# Nanobody design against a bacterial type I restriction-modification specificity protein

The target was a bacterial type I restriction modification DNA specificity domain-containing protein, or possibly one domain of it.

Target sequence: MPLRFKGFTQPWQRTKLVDLASKITMGQFPQSSNYTTNPQDYILVQGNSDIVEQRIVPRTYTTQITKQAQVGDLIFTVRAQVGGMAITEYPVVLGRGVCAIASENKFLYYALQAYKQQGHWELLASGTIFASITSSQLKNITLAYPEVEEQEKIINLFEQVYQLIAQTDQLVHLYEQQKFILMQALIAKS

Starting nanobody, numbered sequentially along the chain: QVQLQESGGGLVQAGGSLRLSCAASGNIPINNFMGWYRQAPGKEREFVAGITSRGRAFYADSVKGRFTISRDNAKNTVYLQMNSLKPEDTAVYYCAVVLFLGPIVPGYFRYWGQGTQVTVSS

Predicted starting complex, target first:
């Protein structure tokens, strides 16, 4: 049974991804000679091996800019296991195994996570020769999307949760400092 | 609620320098990205420079070598030192902070400053 805010009863509209995203950028493979291990070079994201627990973990670098994503874009794997997702914490260069989805609409990220949780990426990819998805397939998926007022209430709820997380992070940091001070005072002094 | 206060814009002659500051207030988690974007009249807003909470800096190619970004984590303040300014650097400069929710609650929040005008005369 779906959970909804009081007063919202209308069915969610189905809307294509291309009409919700402000930009979709398919990755492009840099020449292998331009790969580096220098962390001062551009961070290269090639696929699922660069994503750990929905975060980009920089491990390969490049001197060649092909396609780029900005901080806050959703990185999405389009091959070699479709459906890996991370919001990039860095500006990155995109290899062929990934794309970037940009949107000013914060609700889009949650809609794509729901699509993933329902197994739809795997189903879509199973109909292709290389278990991958094309730009056209990606743009034409449909997502269930509520009216703007309902979207705003959902987003506001998550923003309130985020503020609580931020306060909790500060408290955890303070307790870790207390623990360190007590360790120094009670144990390390011997 | 995160609020951003920019300062340091103004009018400067080509070849000159300006230093922008942006102070963030509110509850800001340790994992964040602070940066500067700019928008010239009739153009889209573009990334200029940004810096992670660990101090890793990123620059657009058009400003590399001329601009330097830095941050003071204790004050949640980011600075943009702009040297060798050119007329094409003329724009409204916006401070931004991006907060990351992590894997349990996926998503992010981006907050913008009101912008500060930088005008570079020839």
């Amino acid at each position: 049974m779906p959970l909804r805010f009081k007063g919202f009863t209308q069915p969610w509209q189905r809307t294509k991804l291309v009409d919700l995203a402000s930009k979709i950028t398919m990755g492009q493979f840099p020449q292998s000679s331009n790969y580096t291990t220098n962390p001062q070079d551009y961070i290269l994201v090639q696929g699922n091996s660069d994503i750990v627990e929905q975060r980009i973990v920089p491990r390969t670098y490049t001197t060649q800019i092909t396609k780029q994503a900005q901080v806050g874009d959703l990185i999405f794997t389009v091959r070699a296991q479709v459906g890996g997702m991370a919001i990039t914490e860095y500006p990155v260069v995109l290899g062929r195994g990934v794309c970037a989805i940009a949107s000013e609409n914060k609700f889009l990220y949650y809609a794509l996570q729901a699509y993933k949780q329902q197994g739809h990426w795997e189903l879509l990819a199973s109909g292709t020769i290389f278990a991958s998805i094309t730009s056209s397939q990606l743009k034409n998926i449909t997502l269930a999307y509520p009216e703007v007022e309902e979207q705003e209430k959902i987003i506001n709820l998550f923003e309130q949760v985020y503020q609580l997380i931020a306060q909790t992070d500060q408290l955890v940091h303070l307790y870790e400092q207390q623990k360190f001070i007590l360790m120094q005072a009670l144990i390390a002094k011997s | 609620q995160v609020q951003l206060q920019e300062s340091g814009g103004g009018l400067v002659q080509a070849g000159g320098s300006l230093r922008l500051s942006c102070a963030a207030s509110g509850n800001i988690p340790i994992n964040n990205f602070m940066g500067w974007y700019r928008q010239a009249p009739g153009k889209e807003r573009e990334f200029v420079a940004g810096i992670t909470s660990r101090g890793r800096a990123f620059y657009a190619d058009s400003v590399k070598g001329r601009f330097t970004i830095s941050r003071d984590n204790a004050k949640n303040t980011v600075y943009l030192q702009m040297n060798s300014l050119k007329p094409e650097d003329t724009a409204v400069y916006y401070c931004a902070v991006v907060l990351f929710l992590g894997p349990i609650v996926p998503g992010y929040f981006r907050y913008w400053g009101q912008g500060t005008q930088v005008t570079v005369s020839s």

Every structure and outcome here was computed by a prediction model, with nothing measured in the lab.

## Step 1: N to D at position 31, P to S at position 106, R to Y at position 110

This variant's predicted affinity was far lower than that of the starting design, which remained the running best. In CDR1, N31 had hydrogen-bonded to target E89, so aspartate might bring charge repulsion. In CDR3, P106 had rested against target Q113, and R110 had bonded to the backbone of target V71. The variant could not be docked reliably, leaving the cause uncertain.

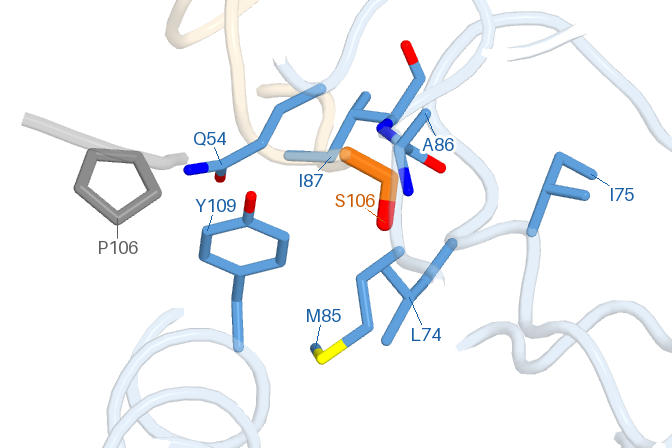
P to S at position 106 near target Q54, I87 and Y109, with the variant overlaid on the earlier pose (old side chain gray, new orange, target blue). The close-ups each come from a single predicted structure, whose polar contacts are dashed; a bond that most other predictions lack is treated as absent in the text.

## Step 2: F to R at position 109

In modelled binding, this variant underperformed the running best and was dropped. The CDR3 phenylalanine had lain against target K106, E159 and Y162. Arginine put a positive charge close to that lysine, and repulsion plausibly contributed to the decline. The binder shifted, gaining a salt bridge from its E44 to target K23 but losing the bond from its N31 to target E89.

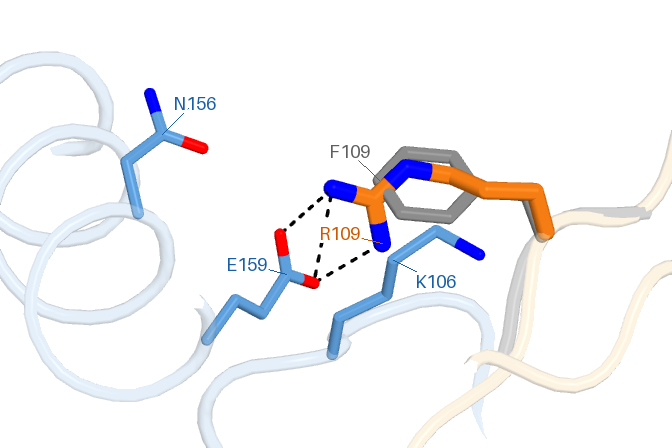
F to R at position 109 near target K106 and E159, with the old binder overlaid on the new pose.

## Step 3: N to K at position 27, F to I at position 58, P to V at position 106

For these changes, the model expected binding to fall sharply, and none was kept. N27 in CDR1 had only grazed the target, whereas F58 in CDR2 had nestled against target I43, Y90 and P91. Isoleucine lacks a flat ring for that patch, and replacing P106 may have loosened CDR3. No dependable pose emerged to test either idea.

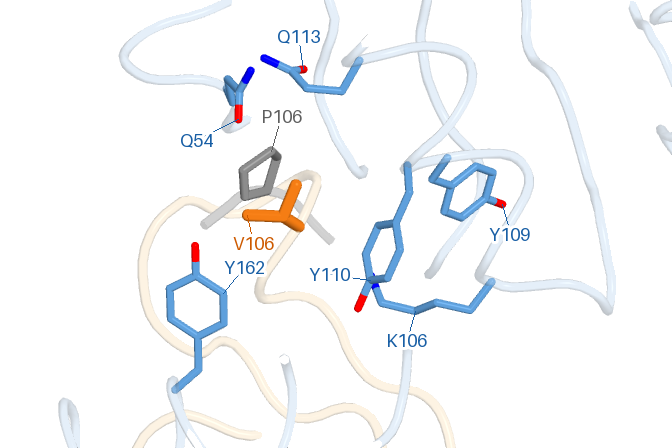
P to V at position 106 near target Q54, Y109 and Q113.

## Step 4: I to V at position 30, R to N at position 56, F to W at position 58

Predicted affinity was much lower, so the running best stood. I30 in CDR1 had hardly reached target H173, but R56 in CDR2 had hydrogen-bonded to the backbone of target P39 and D41. Asparagine may be too short for those bonds, and tryptophan too bulky for the F58 site, though the variant's placement was too uncertain to tell.

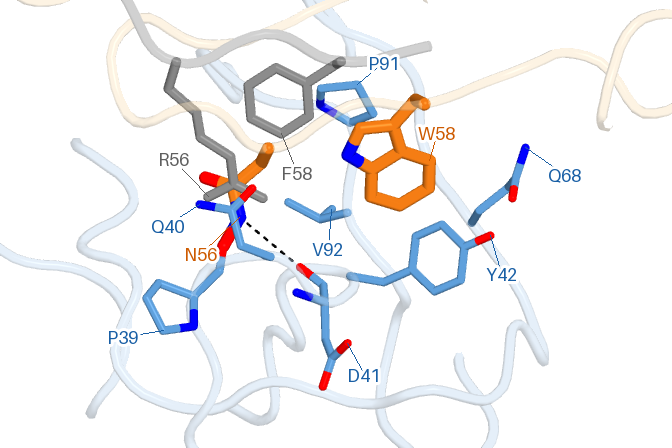
F to W at position 58 and R to N at position 56 near target P39, D41 and P91.

## Step 5: F to E at position 33, G to D at position 107, Y to F at position 108

This variant's computed binding badly trailed the running best, and it was discarded without a credible pose. F33 in CDR1 had covered target V71 and P91, a nonpolar surface likely to suit glutamate poorly. In CDR3, G107 had made only slight contact, while Y108 had leaned on target G72 and I87.

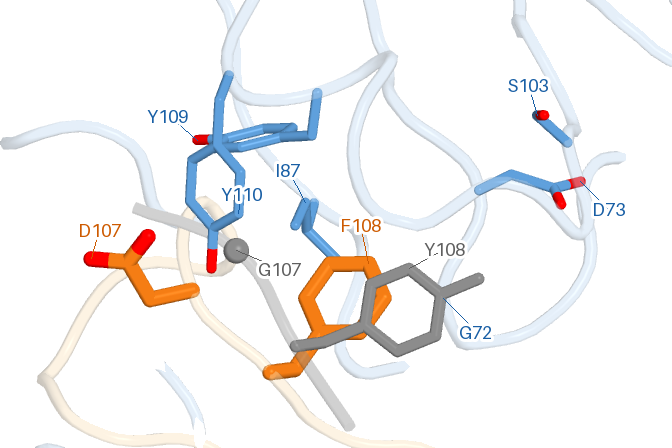
Y to F at position 108 and G to D at position 107 near target G72, I87 and Y109, with the variant overlaid on the earlier pose.

## Step 6: L to F at position 99, P to N at position 106, R to T at position 110

The model expected binding to drop steeply, and these CDR3 changes were set aside. L99 had touched target Y162, P106 had met target Q113, and R110 had reached the target V71 backbone. With no trustworthy complex, the contacts could not show which change mattered.

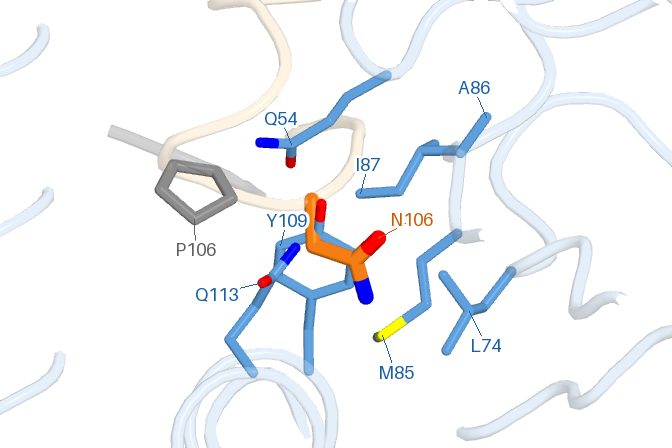
P to N at position 106 near target Q54, I87 and Q113, with the variant overlaid on the earlier pose.

## Step 7: R to Y at position 56, L to D at position 101, G to Q at position 107

Predicted affinity was far below the running best, which stayed unchanged. Tyrosine removed the arginine group that had bonded to the target backbone, aspartate put a charge where CDR3 L101 had met target Y162, and glutamine restricted a flexible glycine position. Any could have contributed, as the model found no convincing placement.

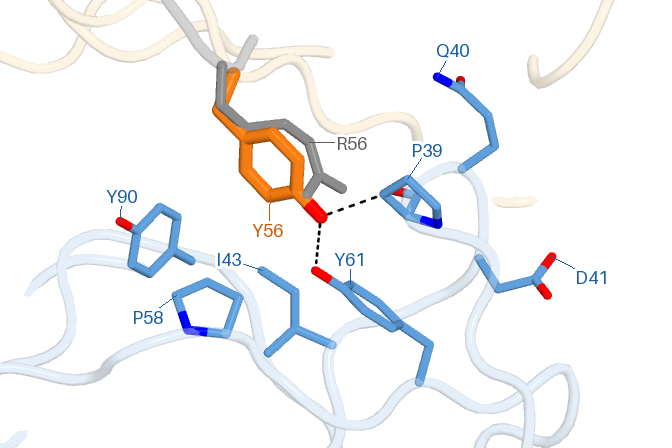
R to Y at position 56 near target P39, Q40 and D41.

## Step 8: Y to F at position 108

This variant's modelled binding paralleled the running best, and the change was not adopted. Phenylalanine kept the contacts with target G72 and I87 and added target Y109. The hydroxyl therefore seemed dispensable, and this change alone was unlikely to explain step 5.

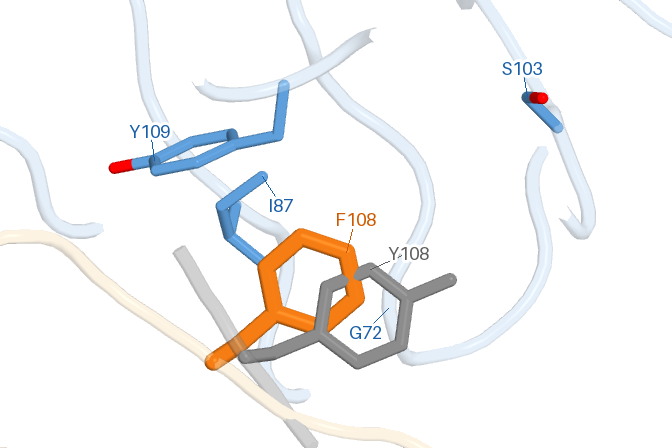
Y to F at position 108 near target G72, I87 and Y109.

## Step 9: V to S at position 105, P to F at position 106, G to N at position 107

For these CDR3 changes, the model expected binding to rise, and the variant became the running best. V105 had touched target F158, whereas in the shifted pose serine hydrogen-bonded to the backbone of target Q54 and I87. Where proline had met only target Q113, phenylalanine contacted target Q54, L74, M85, A86, I87, Y109, Q113 and Y162. N107 bonded to the backbone of target Y162, a partner glycine had lacked.

A ring filling a largely hydrophobic pocket, flanked by hydrogen bonds, was a plausible explanation, but no single change could be credited.

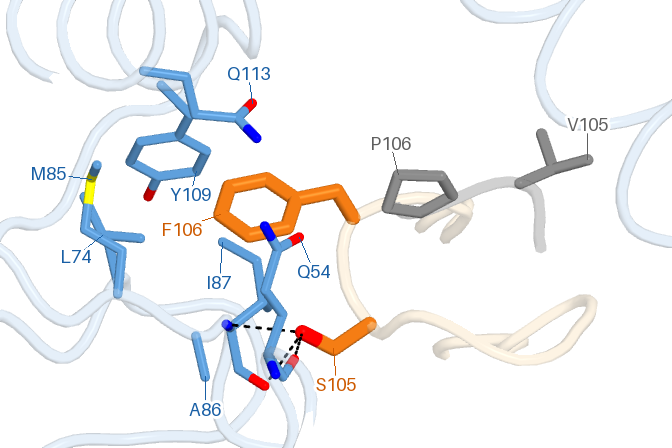
P to F at position 106 and V to S at position 105 near target Q54, L74, M85 and I87, with the old binder overlaid on the new pose.

## Step 10: F to P at position 100, I to V at position 104, Y to V at position 108

Predicted affinity was far lower than the new running best's, and these CDR3 changes were dropped. F100 had lain against target V71 and E89, I104 against target Y162, and Y108 against target I87, K106 and Y109. Losing two rings and constraining the backbone with proline may have disrupted the loop, although no reliable pose confirmed this.

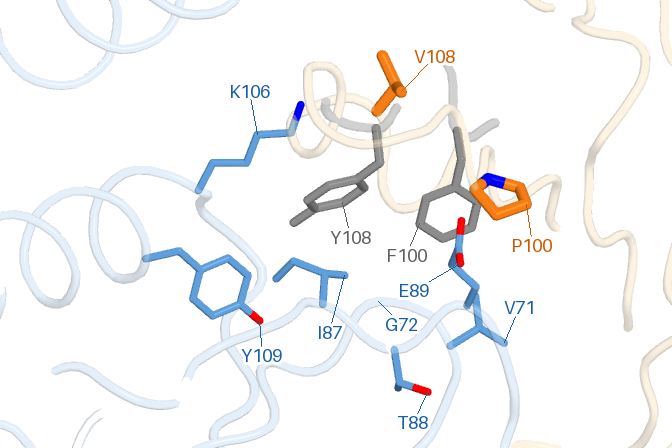
Y to V at position 108 and F to P at position 100 near target V71, I87 and E89, with the variant overlaid on the earlier pose.

## Step 11: F to L at position 106, Y to V at position 108

In computed binding, this variant fell short of the running best and was not kept. Leucine retained only target I87 and Q113 from the pocket around F106. Valine still touched target I87 and Y109 but lost the packing and backbone bond with target K106. Smaller side chains appeared to underfill the site, though their separate effects were unknown.

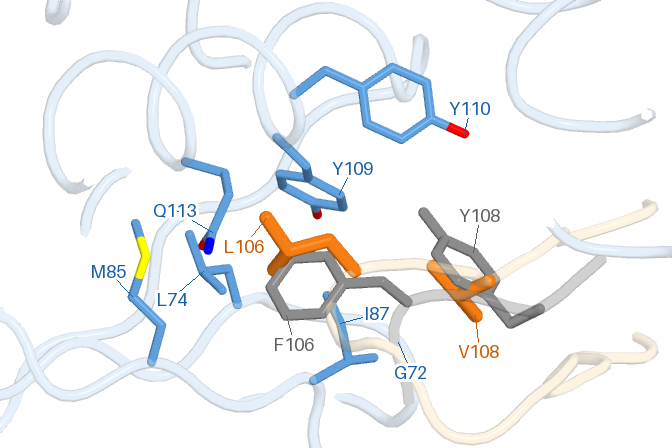
F to L at position 106 and Y to V at position 108 near target L74, M85, I87 and Y109.

## Step 12: I to T at position 104

The model expected this change to strengthen binding, and it joined the running best. Isoleucine had rested on target Y162, whereas threonine sat against target Q54. The neighboring binder S105 gained a backbone-to-backbone hydrogen bond with that glutamine and contacts with target R55 and E89. The smaller, more polar residue may have let CDR3 settle closer to this polar target loop.

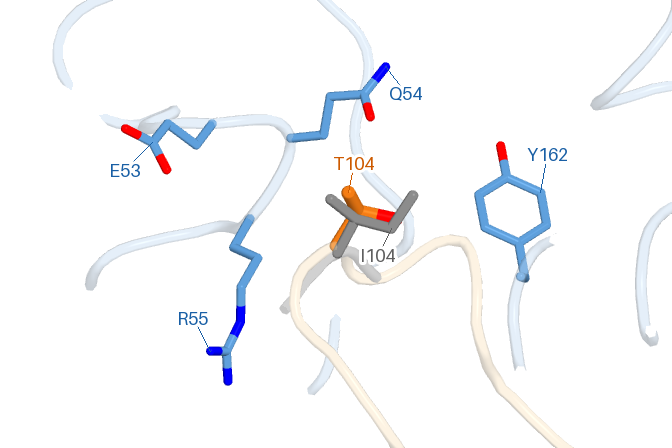
I to T at position 104 near target Q54, R55 and Y162.

## Step 13: V to F at position 98, S to D at position 105

Predicted affinity was lower, so the running best was retained. In CDR3, F98 touched target V71 just as valine had. D105, however, made only glancing contact and lost serine's bonds to the backbone of target Q54 and I87. Aspartate's side chain cannot normally donate a hydrogen bond, making it the likelier cause, though it was not tested alone.

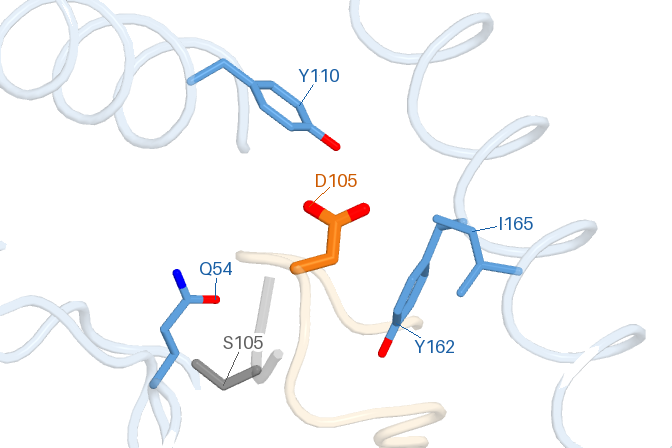
S to D at position 105 near target Q54, Y110 and I165, with the old binder overlaid on the new pose.

## Step 14: R to Y at position 56, R to L at position 110

This variant's modelled binding greatly underperformed the running best, and it was discarded. R56 had bonded to the backbone of target P39, Q40 and D41, and R110 to that of target V71. Neither replacement offers arginine's multiple hydrogen-bond donors or its charge, but without a dependable pose the loss could not be apportioned.

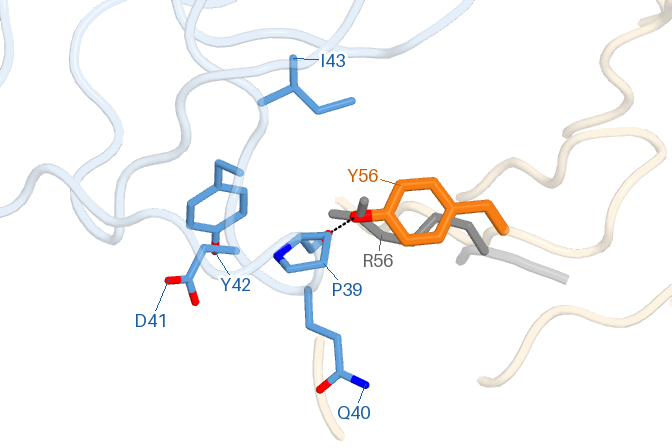
R to Y at position 56 near target P39, Q40 and D41.

## Step 15: Y to F at position 108, R to K at position 110

For this pair, the model expected binding to improve, and both changes were carried forward. F108 kept tyrosine's contacts with target I87 and K106, including the backbone bond, and added target Y109. K110 stayed positive but only brushed target V71, giving up arginine's hydrogen bond. The contacts did not clearly explain the gain, and Y to F alone had been neutral in an earlier background.

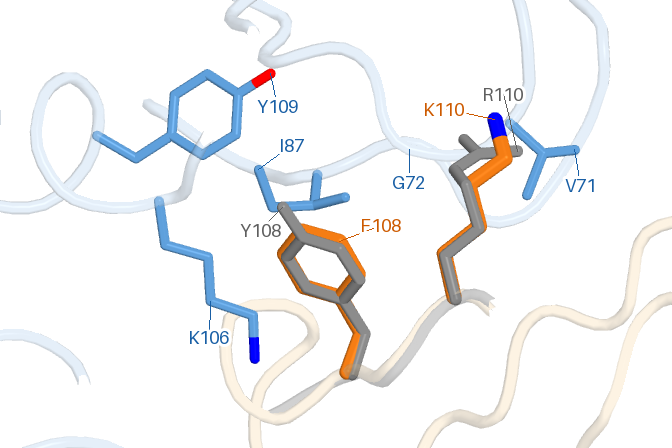
Y to F at position 108 and R to K at position 110 near target V71, I87, K106 and Y109.

## The final design

The step 15 variant was the best overall, with a confidently modelled interface and predicted binding far better than the start. It carried T104, S105, F106, N107, F108 and K110, all in CDR3.

Final sequence: QVQLQESGGGLVQAGGSLRLSCAASGNIPINNFMGWYRQAPGKEREFVAGITSRGRAFYADSVKGRFTISRDNAKNTVYLQMNSLKPEDTAVYYCAVVLFLGPTSFNFFKYWGQGTQVTVSS

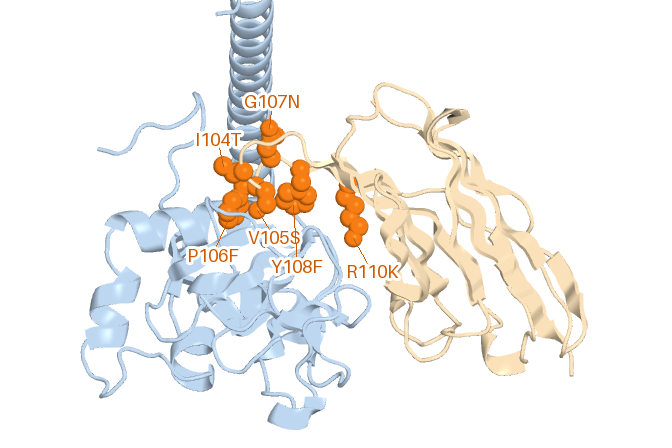
The final complex, with the target pale blue, the binder pale orange and side chains that differ from the start as orange spheres.

## What this target wants from a binder

The predictions favored a CDR3 with phenylalanine at position 106, in the pocket lined by target L74, M85, I87 and Y109. Around it, they favored small polar residues at binder positions 104 and 105 facing target Q54, asparagine at 107 bonding to the target Y162 backbone, and a ring at 108 against target I87. Only threonine at 104 improved the prediction as a lone change.

The favored designs also kept binder F33, F47, F58 and F100 on the patch around target V71, E89 and P91. Binder N31 bonded to target E89, R56 to the backbone of target P39 to D41, and D61 and K64 to target Y42.

The predictions argued against arginine at binder position 109, near target K106. On evidence from combined changes only, they also disfavored aspartate at 105, shrinking both rings at 106 and 108, and replacing R56 or F58. At position 110, the backbone bond appeared dispensable, but only variants that kept a positive charge there fared well.